# Side-chain changes in a minibinder against the cyclin-dependent kinases regulatory subunit

The target is the cyclin-dependent kinases regulatory subunit: MSADQIQYSEKYFDAVYEYRHVILPAELTKLVPKSHLMTETEWRNLGVQQSPGWVHYMMHAPEPHVILFRRPRTDLPDPASTTSAAASGTSNNPDASKITNNVSVQG

The starting minibinder is: GEPKSLSELTAEEWIRLLEKVAEKHPEYKEKAEKAIELLRKYPGKPWETVLYAMSSVGYIKASNRMYELLKEQLEKEQNQ

Here is the predicted structure of the unmutated complex.
């Protein structure tokens, strides 16, 4: 009931970050801390299910059911993983590959 | 200079952008007017205010589409 009612937006981008908002049902909204930004453990305990790296970065008291997340963009090559190699075709985007493989679904 | 993203606009720039998108896409006029009202009340955090205004319960799909229209409008204006 509670976690099944959580709604997830598509990603929004600027030059550095990707953003997502998540809309909580009323019973979960009551559990959101009012005095601090949630850690990954805290928002996972509410039932939010998304890949690692998302940061609850902003609180907006008038709309407490809307949780804003951001993280560094994952749709661009990381300079440490791809740009330093002149050759193409090296291992990149491991998150995308792992998600589609259905491996380690037990979490 | 360099093009601004939606996250870098001031409240007044957002209001002008929302007005243009609402004129071109009347199905978003009510959401745009709500966002403009909130931007006038909370001008210090315009990006987050607009996201909150568009993200009211039940608006996820409309929020995604409206975001794309706003982004396209901004890019047109900054490239012209």
């Amino acid at each position: 009931m509670s976690a099944d009612q959580i709604q997830y937006s598509e990603k929004y981008f600027d030059a550095v970050y990707e953003y997502r908002h998540v809309i909580l049902p009323a019973e979960l909204t009551k559990l959101v801390p009012k005095s601090h930004l949630m850690t990954e453990t805290e928002w996972r305990n509410l039932g939010v299910q998304q890949s690692p790296g998302w940061v609850h970065y902003m609180m907006h008291a008038p709309e407490p059911h809307v949780i804003l997340f951001r993280r560094p963009r994952t749709d661009l090559p990381d300079p440490a993983s791809t740009t330093s190699a002149a050759a193409s075709g090296t291992s990149n985007n491991p998150d995308a590959s792992k998600i589609t493989n259905n491996v380690s679904v037990q979490g | 200079g360099e093009p601004k993203s939606l996250s870098e606009l001031t409240a007044e720039e957002w209001i002008r952008l929302l007005e243009k998108v609402a004129e071109k896409h009347p199905e978003y006029k009510e959401k745009a007017e709500k966002a403009i009202e909130l931007l006038r009340k909370y001008p210090g955090k315009p990006w987050e205010t607009v996201l909150y205004a568009m993200s009211s319960v039940g608006y996820i799909k409309a929020s995604n589409r409206m975001y794309e229209l706003l982004k396209e409008q901004l890019e047109k204006e900054q490239n012209q």

All structures and binding outcomes here are computational predictions, and none has been measured.

1. The binder change p.Tyr59Asp is predicted to weaken binding. Tyr59 lies in a loop with no lasting contact to the target, and the mutant cannot be placed on the target with confidence. No lost contact explains this, although a new negative charge may be unwelcome in the loop. The starting design remains the parent sequence, the best so far and the basis for comparison.

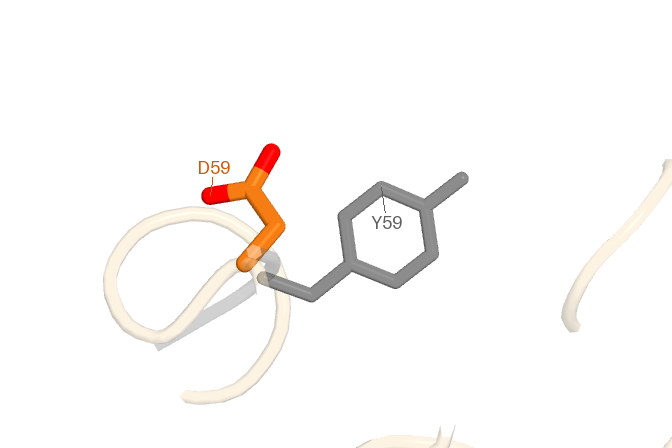
Close-up of p.Tyr59Asp, with the old side chain gray and the new one orange; target residues, blue in close-ups, are too distant to be drawn here. These views use one predicted model apiece and draw its polar contacts as dashes; the text follows the consensus of the predictions, so the two can differ.

2. With p.Ser7Tyr and p.Tyr52Trp together, computed binding goes down. In the parent sequence, loop residue Ser7 hydrogen bonds to target Asp14. Binder Tyr52, in helix 3, hydrogen bonds to the backbone of target His60 and rests against target His60, Glu63, Val66 and Leu68. The mutant has no reliable binding mode. Both replacements are bulkier and could disrupt those bonds, but their effects cannot be separated, and neither is kept.

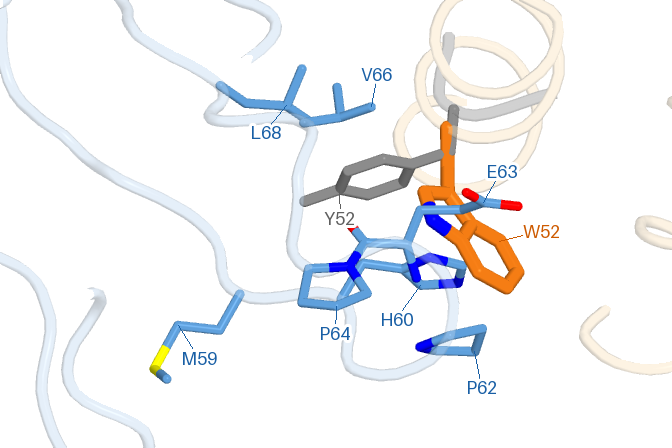
The p.Tyr52Trp change, overlaid on the parent's pose, with target Met59, His60, Pro62, Glu63, Pro64, Val66 and Leu68.

3. Predicted affinity is lower for p.Ile60Pro. Binder Ile60, in helix 4, reaches across target loop residues Gln7, Tyr8 and Ser9 and strand residues His21 and Ile23. With proline, the binder's placement becomes uncertain. Proline has less reach, lacks an amide hydrogen and constrains the backbone, any of which could spoil this fit. Ile60 stays.

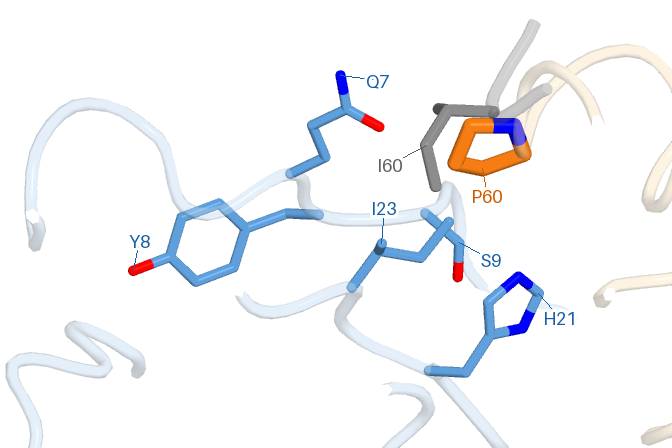
The p.Ile60Pro change beside target Gln7, Tyr8, Ser9, His21 and Ile23.

4. The change p.Leu51Met is predicted to diminish binding. From helix 3, binder Leu51 makes hydrophobic contact with target Tyr12 and Leu68, whereas the mutant yields no trustworthy complex. Methionine is also nonpolar, but it is longer and more flexible, which suggests that leucine's compact, branched shape matters here. The parent sequence is unchanged.

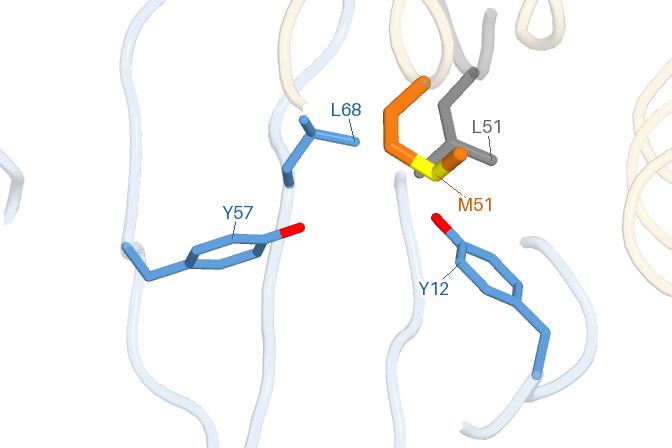
The p.Leu51Met change with target Tyr12, Tyr57 and Leu68.

5. When p.Ser55Ile is combined with p.Asn64Glu, the modelled interaction gets weaker. Binder Ser55, in helix 3, hydrogen bonds to target His21 and touches target Val66. Binder Asn64, in helix 4, hydrogen bonds to the target at Tyr12 and the Glu10 backbone. The mutant's contacts cannot be assigned reliably. Isoleucine removes a hydroxyl and adds bulk, while glutamate adds length and charge, so either might upset these short polar links. Both are dropped.

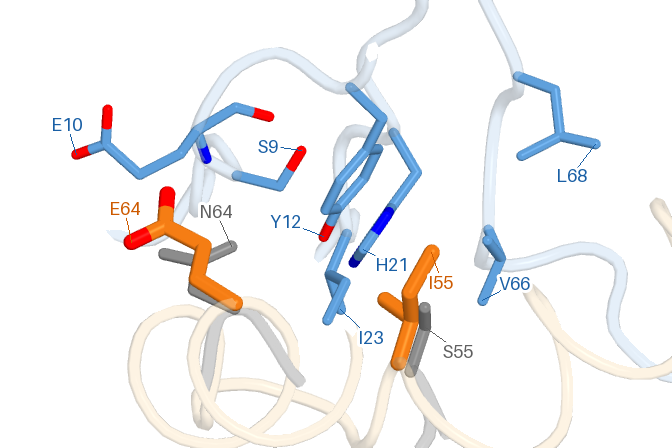
The p.Ser55Ile and p.Asn64Glu changes, overlaid on the parent's pose, with target Ser9, Glu10, Tyr12, His21, Ile23, Val66 and Leu68.

6. The pair p.Trp47Ala and p.Glu48His is predicted to weaken binding. In the binder's helix 3, Trp47 lies against target Tyr12 and Tyr19, while Glu48 hydrogen bonds to target Tyr57 and contacts target Met58 and Leu68. No convincing arrangement emerges for the mutant. Alanine gives up a broad aromatic surface and histidine may not reproduce the glutamate's bond, so either loss could be responsible. Neither change is carried forward.

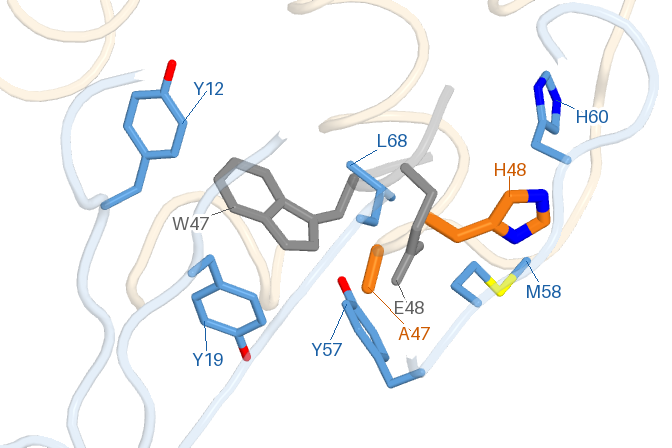
The p.Trp47Ala and p.Glu48His changes, overlaid on the parent's pose, with target Tyr12, Tyr19, Tyr57, Met58, His60 and Leu68.

7. With p.Leu38Ala and p.Glu68Arg together, computed binding goes up sharply. Binder position 38, in helix 2, has no regular contact with the target before or after. In helix 4, Glu68 has none either, but Arg68 forms a salt bridge with target Glu10. Elsewhere, binder Ser7 gains contact with target Tyr19 and binder Tyr42 with target His60, while binder Leu51 loses touch with target Tyr12. Turning a negative charge positive near an acidic target residue is a plausible source of the gain, though a contribution from Ala38 cannot be excluded. This mutant becomes the parent sequence.

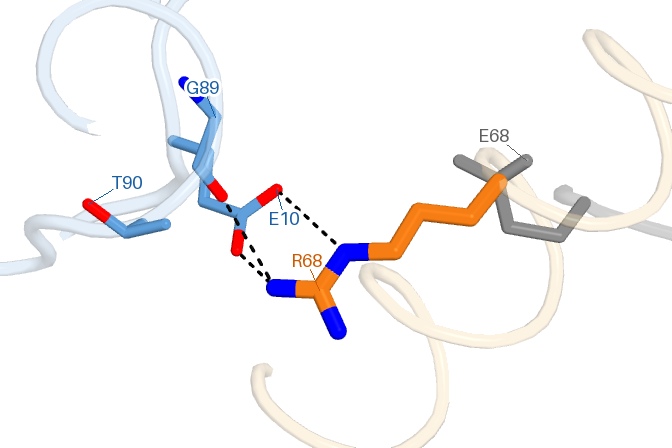
The p.Glu68Arg change with target Glu10, Gly89 and Thr90.

8. The change p.Tyr67Met is predicted to strengthen binding. At this helix 4 position, both the old and the new side chain lean on target Tyr12. Flexible methionine may settle against that ring more comfortably than a second rigid ring does, but the unchanged partner leaves the reason open. Met67 joins the parent sequence.

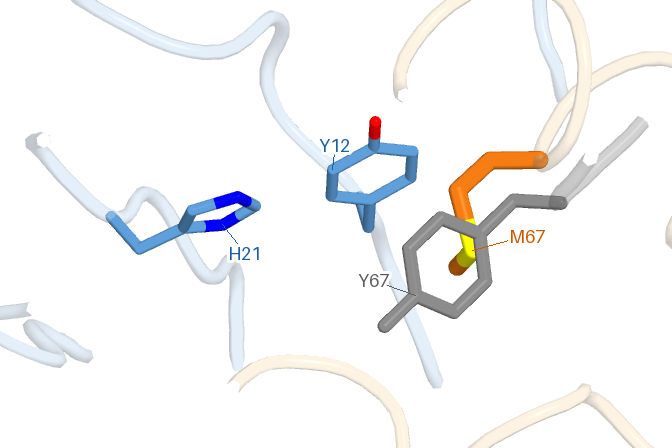
The p.Tyr67Met change beside target Tyr12 and His21.

9. For p.Ile60Val, predicted affinity is about the same. Valine preserves the backbone hydrogen bond to target Gln7 and the contacts with target Gln7, Ser9 and Ile23, but no longer reaches target Tyr8. Binder Asn64 meanwhile picks up the hydrogen bond to the target's Glu10 backbone that it makes in the starting design. A smaller branched side chain thus seems tolerable where proline is not. With no clear gain, the parent sequence keeps Ile60.

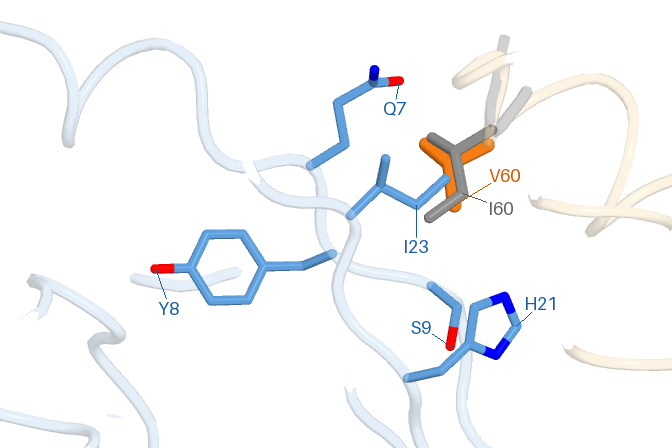
The p.Ile60Val change among target Gln7, Tyr8, Ser9, His21 and Ile23.

10. The modelled interaction gets stronger with p.Glu2Pro. This position is in the binder's N-terminal loop, and neither residue engages the target consistently, so contacts do not account for the result. Stiffening the loop or removing a negative charge might help indirectly. Pro2 is carried forward.

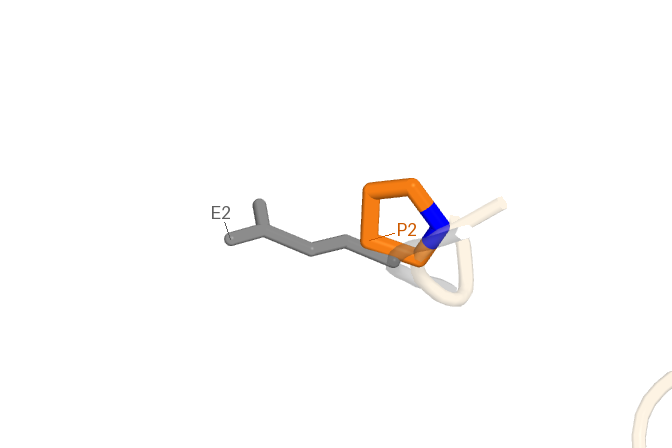
The p.Glu2Pro change, with no target residue near enough to be drawn.

11. With p.Leu51Tyr, predicted affinity is far lower. Leu51 of the parent sequence sits against target Leu68, and the tyrosine mutant cannot be positioned dependably. A large ring with a polar tip probably does not fit this space. Taken with the methionine mutant, this suggests that the site has little room for anything longer than leucine, which is retained.

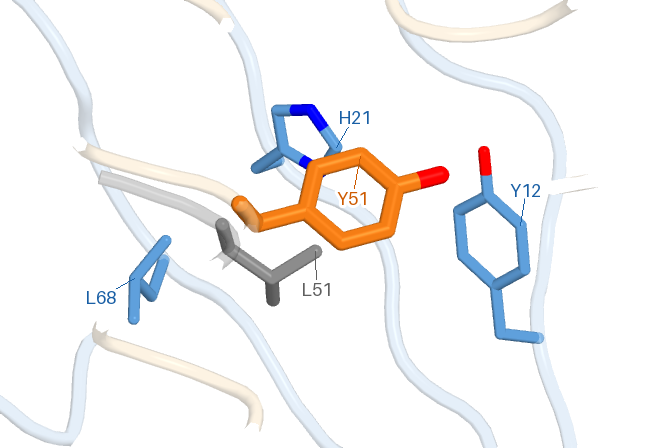
The p.Leu51Tyr change, overlaid on the parent's pose, with target Tyr12, His21 and Leu68.

12. Combining p.Lys34Arg with p.Lys45Trp is predicted to diminish binding greatly. Binder position 34, in helix 2, makes no persistent target contact as either residue. Binder loop position 45 touches target Met58 as both lysine and tryptophan. The contacts therefore do not explain the drop or show which change causes it. Keeping a contact evidently does not guarantee keeping predicted affinity, and both lysines stay.

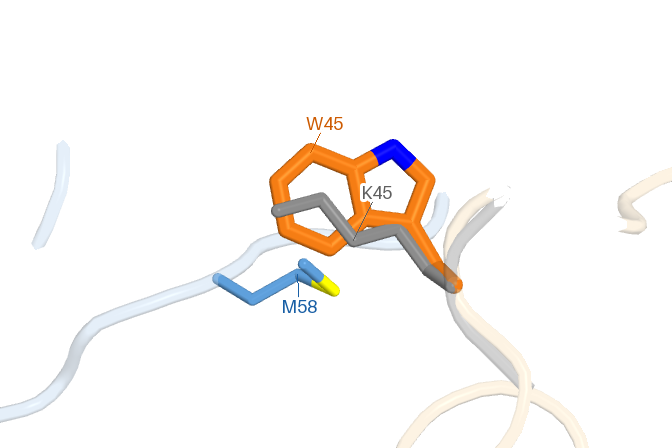
The p.Lys45Trp change next to target Met58.

13. Computed binding is essentially unchanged by p.Ser5Asn. Serine and asparagine at this binder loop position each rest against target Asp14, and no new hydrogen bond appears. Either small polar residue seems adequate, and the parent sequence retains Ser5.

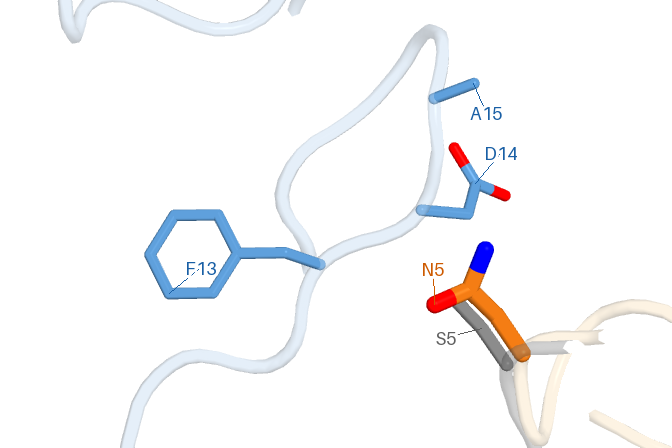
The p.Ser5Asn change with target Phe13, Asp14 and Ala15.

14. The pair p.Tyr59Asn and p.Asn64Asp is predicted to boost binding. Binder position 59 only grazes target Gln7 before and after. Binder Asp64 keeps the asparagine's hydrogen bond to target Tyr12 and its contact with target Glu10, and adds a contact with target Ser9 and a hydrogen bond to the Glu10 backbone. It also brings a negative charge close to that glutamate, a cost the added interactions may outweigh. Aspartate preserves asparagine's length, unlike the glutamate tried earlier at 64, and Asn59 is neutral, unlike the aspartate tried there. Neither change is tested alone, so the credit cannot be divided. Both enter the parent sequence.

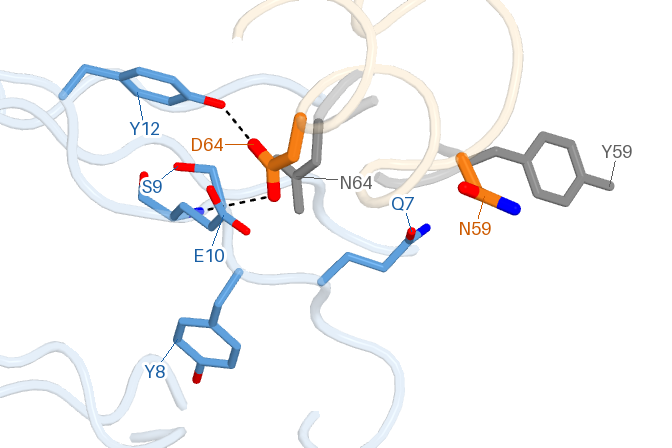
The p.Asn64Asp and p.Tyr59Asn changes with target Gln7, Tyr8, Ser9, Glu10 and Tyr12.

15. When p.Ser55Thr accompanies p.Ser56Tyr in helix 3, computed binding goes down. Binder Ser55 hydrogen bonds to target His21 and contacts target Ile23 and Val66, but Thr55 keeps only the Ile23 contact. Binder Ser56 brushes target Glu63 and His65, and Tyr56 merely skims Glu63. The added bulk earns no firm new contact and may displace the hydroxyl at 55, though either change could be at fault. Neither is adopted.

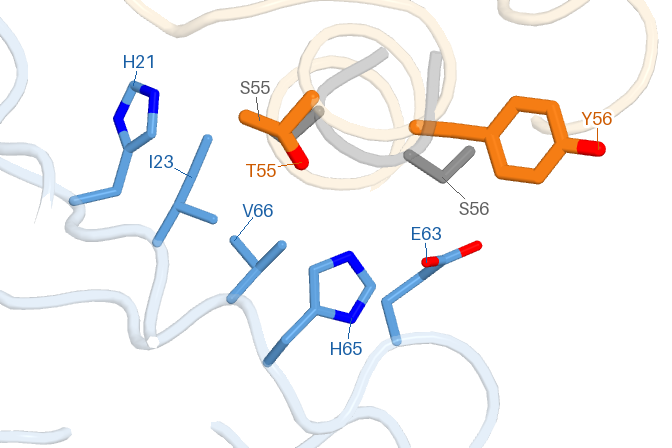
The p.Ser55Thr and p.Ser56Tyr changes with target His21, Ile23, Glu63, His65 and Val66.

16. For p.Tyr52Leu with p.Ser55Thr, the modelled interaction gets weaker. Binder Leu52 still meets target His60, Glu63, Val66 and Leu68, but loses the tyrosine's contact with target Met58 and its hydrogen bond to that residue's backbone. Here binder Thr55 does hydrogen bond to target His21 and touches target Ile23 and Val66, so threonine need not break that bond. The lost contacts point toward position 52, yet every mutant that replaces Ser55 fares worse, and threonine may share the blame. The parent sequence stands.

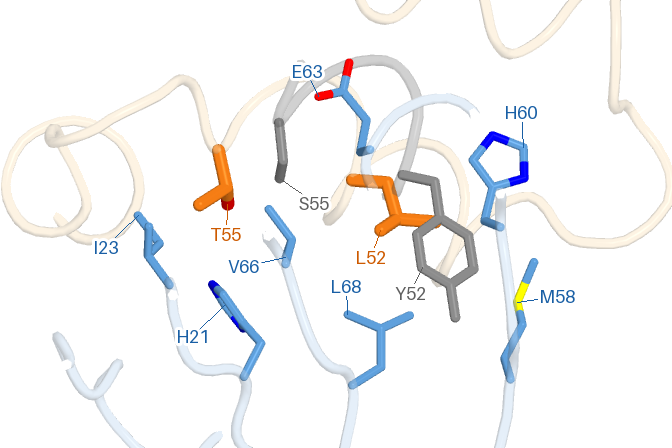
The p.Tyr52Leu and p.Ser55Thr changes with target His21, Ile23, Met58, His60, Glu63, Val66 and Leu68.

The best design overall is mutant 14, which carries p.Glu2Pro, p.Leu38Ala, p.Tyr59Asn, p.Asn64Asp, p.Tyr67Met and p.Glu68Arg. Its predicted affinity is far higher than that of the starting design, and its interface is modelled with confidence.

Its sequence is: GPPKSLSELTAEEWIRLLEKVAEKHPEYKEKAEKAIEALRKYPGKPWETVLYAMSSVGNIKASDRMMRLLKEQLEKEQNQ

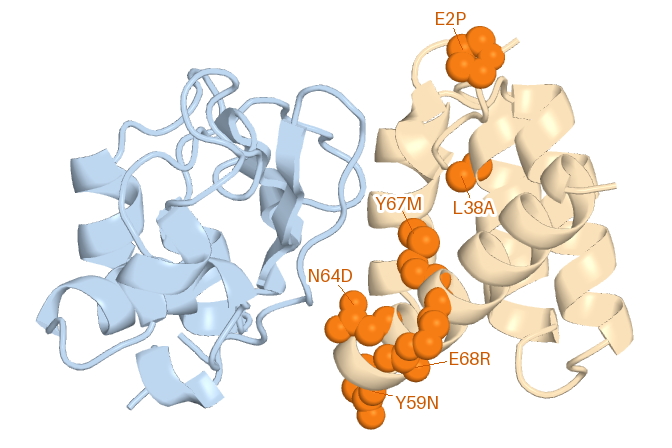
The whole final complex, with the target pale blue, the binder pale orange and the side chains that differ from the start as orange spheres.

Against this target, the predictions favor a binder whose helix 3 fits closely over the strand residues Tyr19, His21, Ile23, Val66 and Leu68 and the loops around them. On the binder, that means a broad aromatic at 47 for target Tyr12 and Tyr19, and a compact leucine at 51 for target Leu68. Hydrogen bonds complete the patch: binder Glu48 to target Tyr57, binder Tyr52 to the target backbone at Met58, and a small binder Ser55 to target His21. Of these binder positions, only 51 is tested alone.

Along helix 4, the predictions favor a branched hydrophobic residue at 60, either isoleucine or valine, and methionine at 67 against target Tyr12. Paired changes also support a short hydrogen-bonding residue at 64 and a positive charge at 68, both facing target Glu10. Binder Pro2, Ala38 and Asn59 belong to the favored design despite little or no target contact.

The changes to avoid, as modelled, are longer side chains at binder position 51, proline at 60 and aspartate at 59. Combinations that add bulk at 7, 45, 52, 55 or 56, or that strip the aromatic ring from 47 or 52, are also predicted to weaken binding.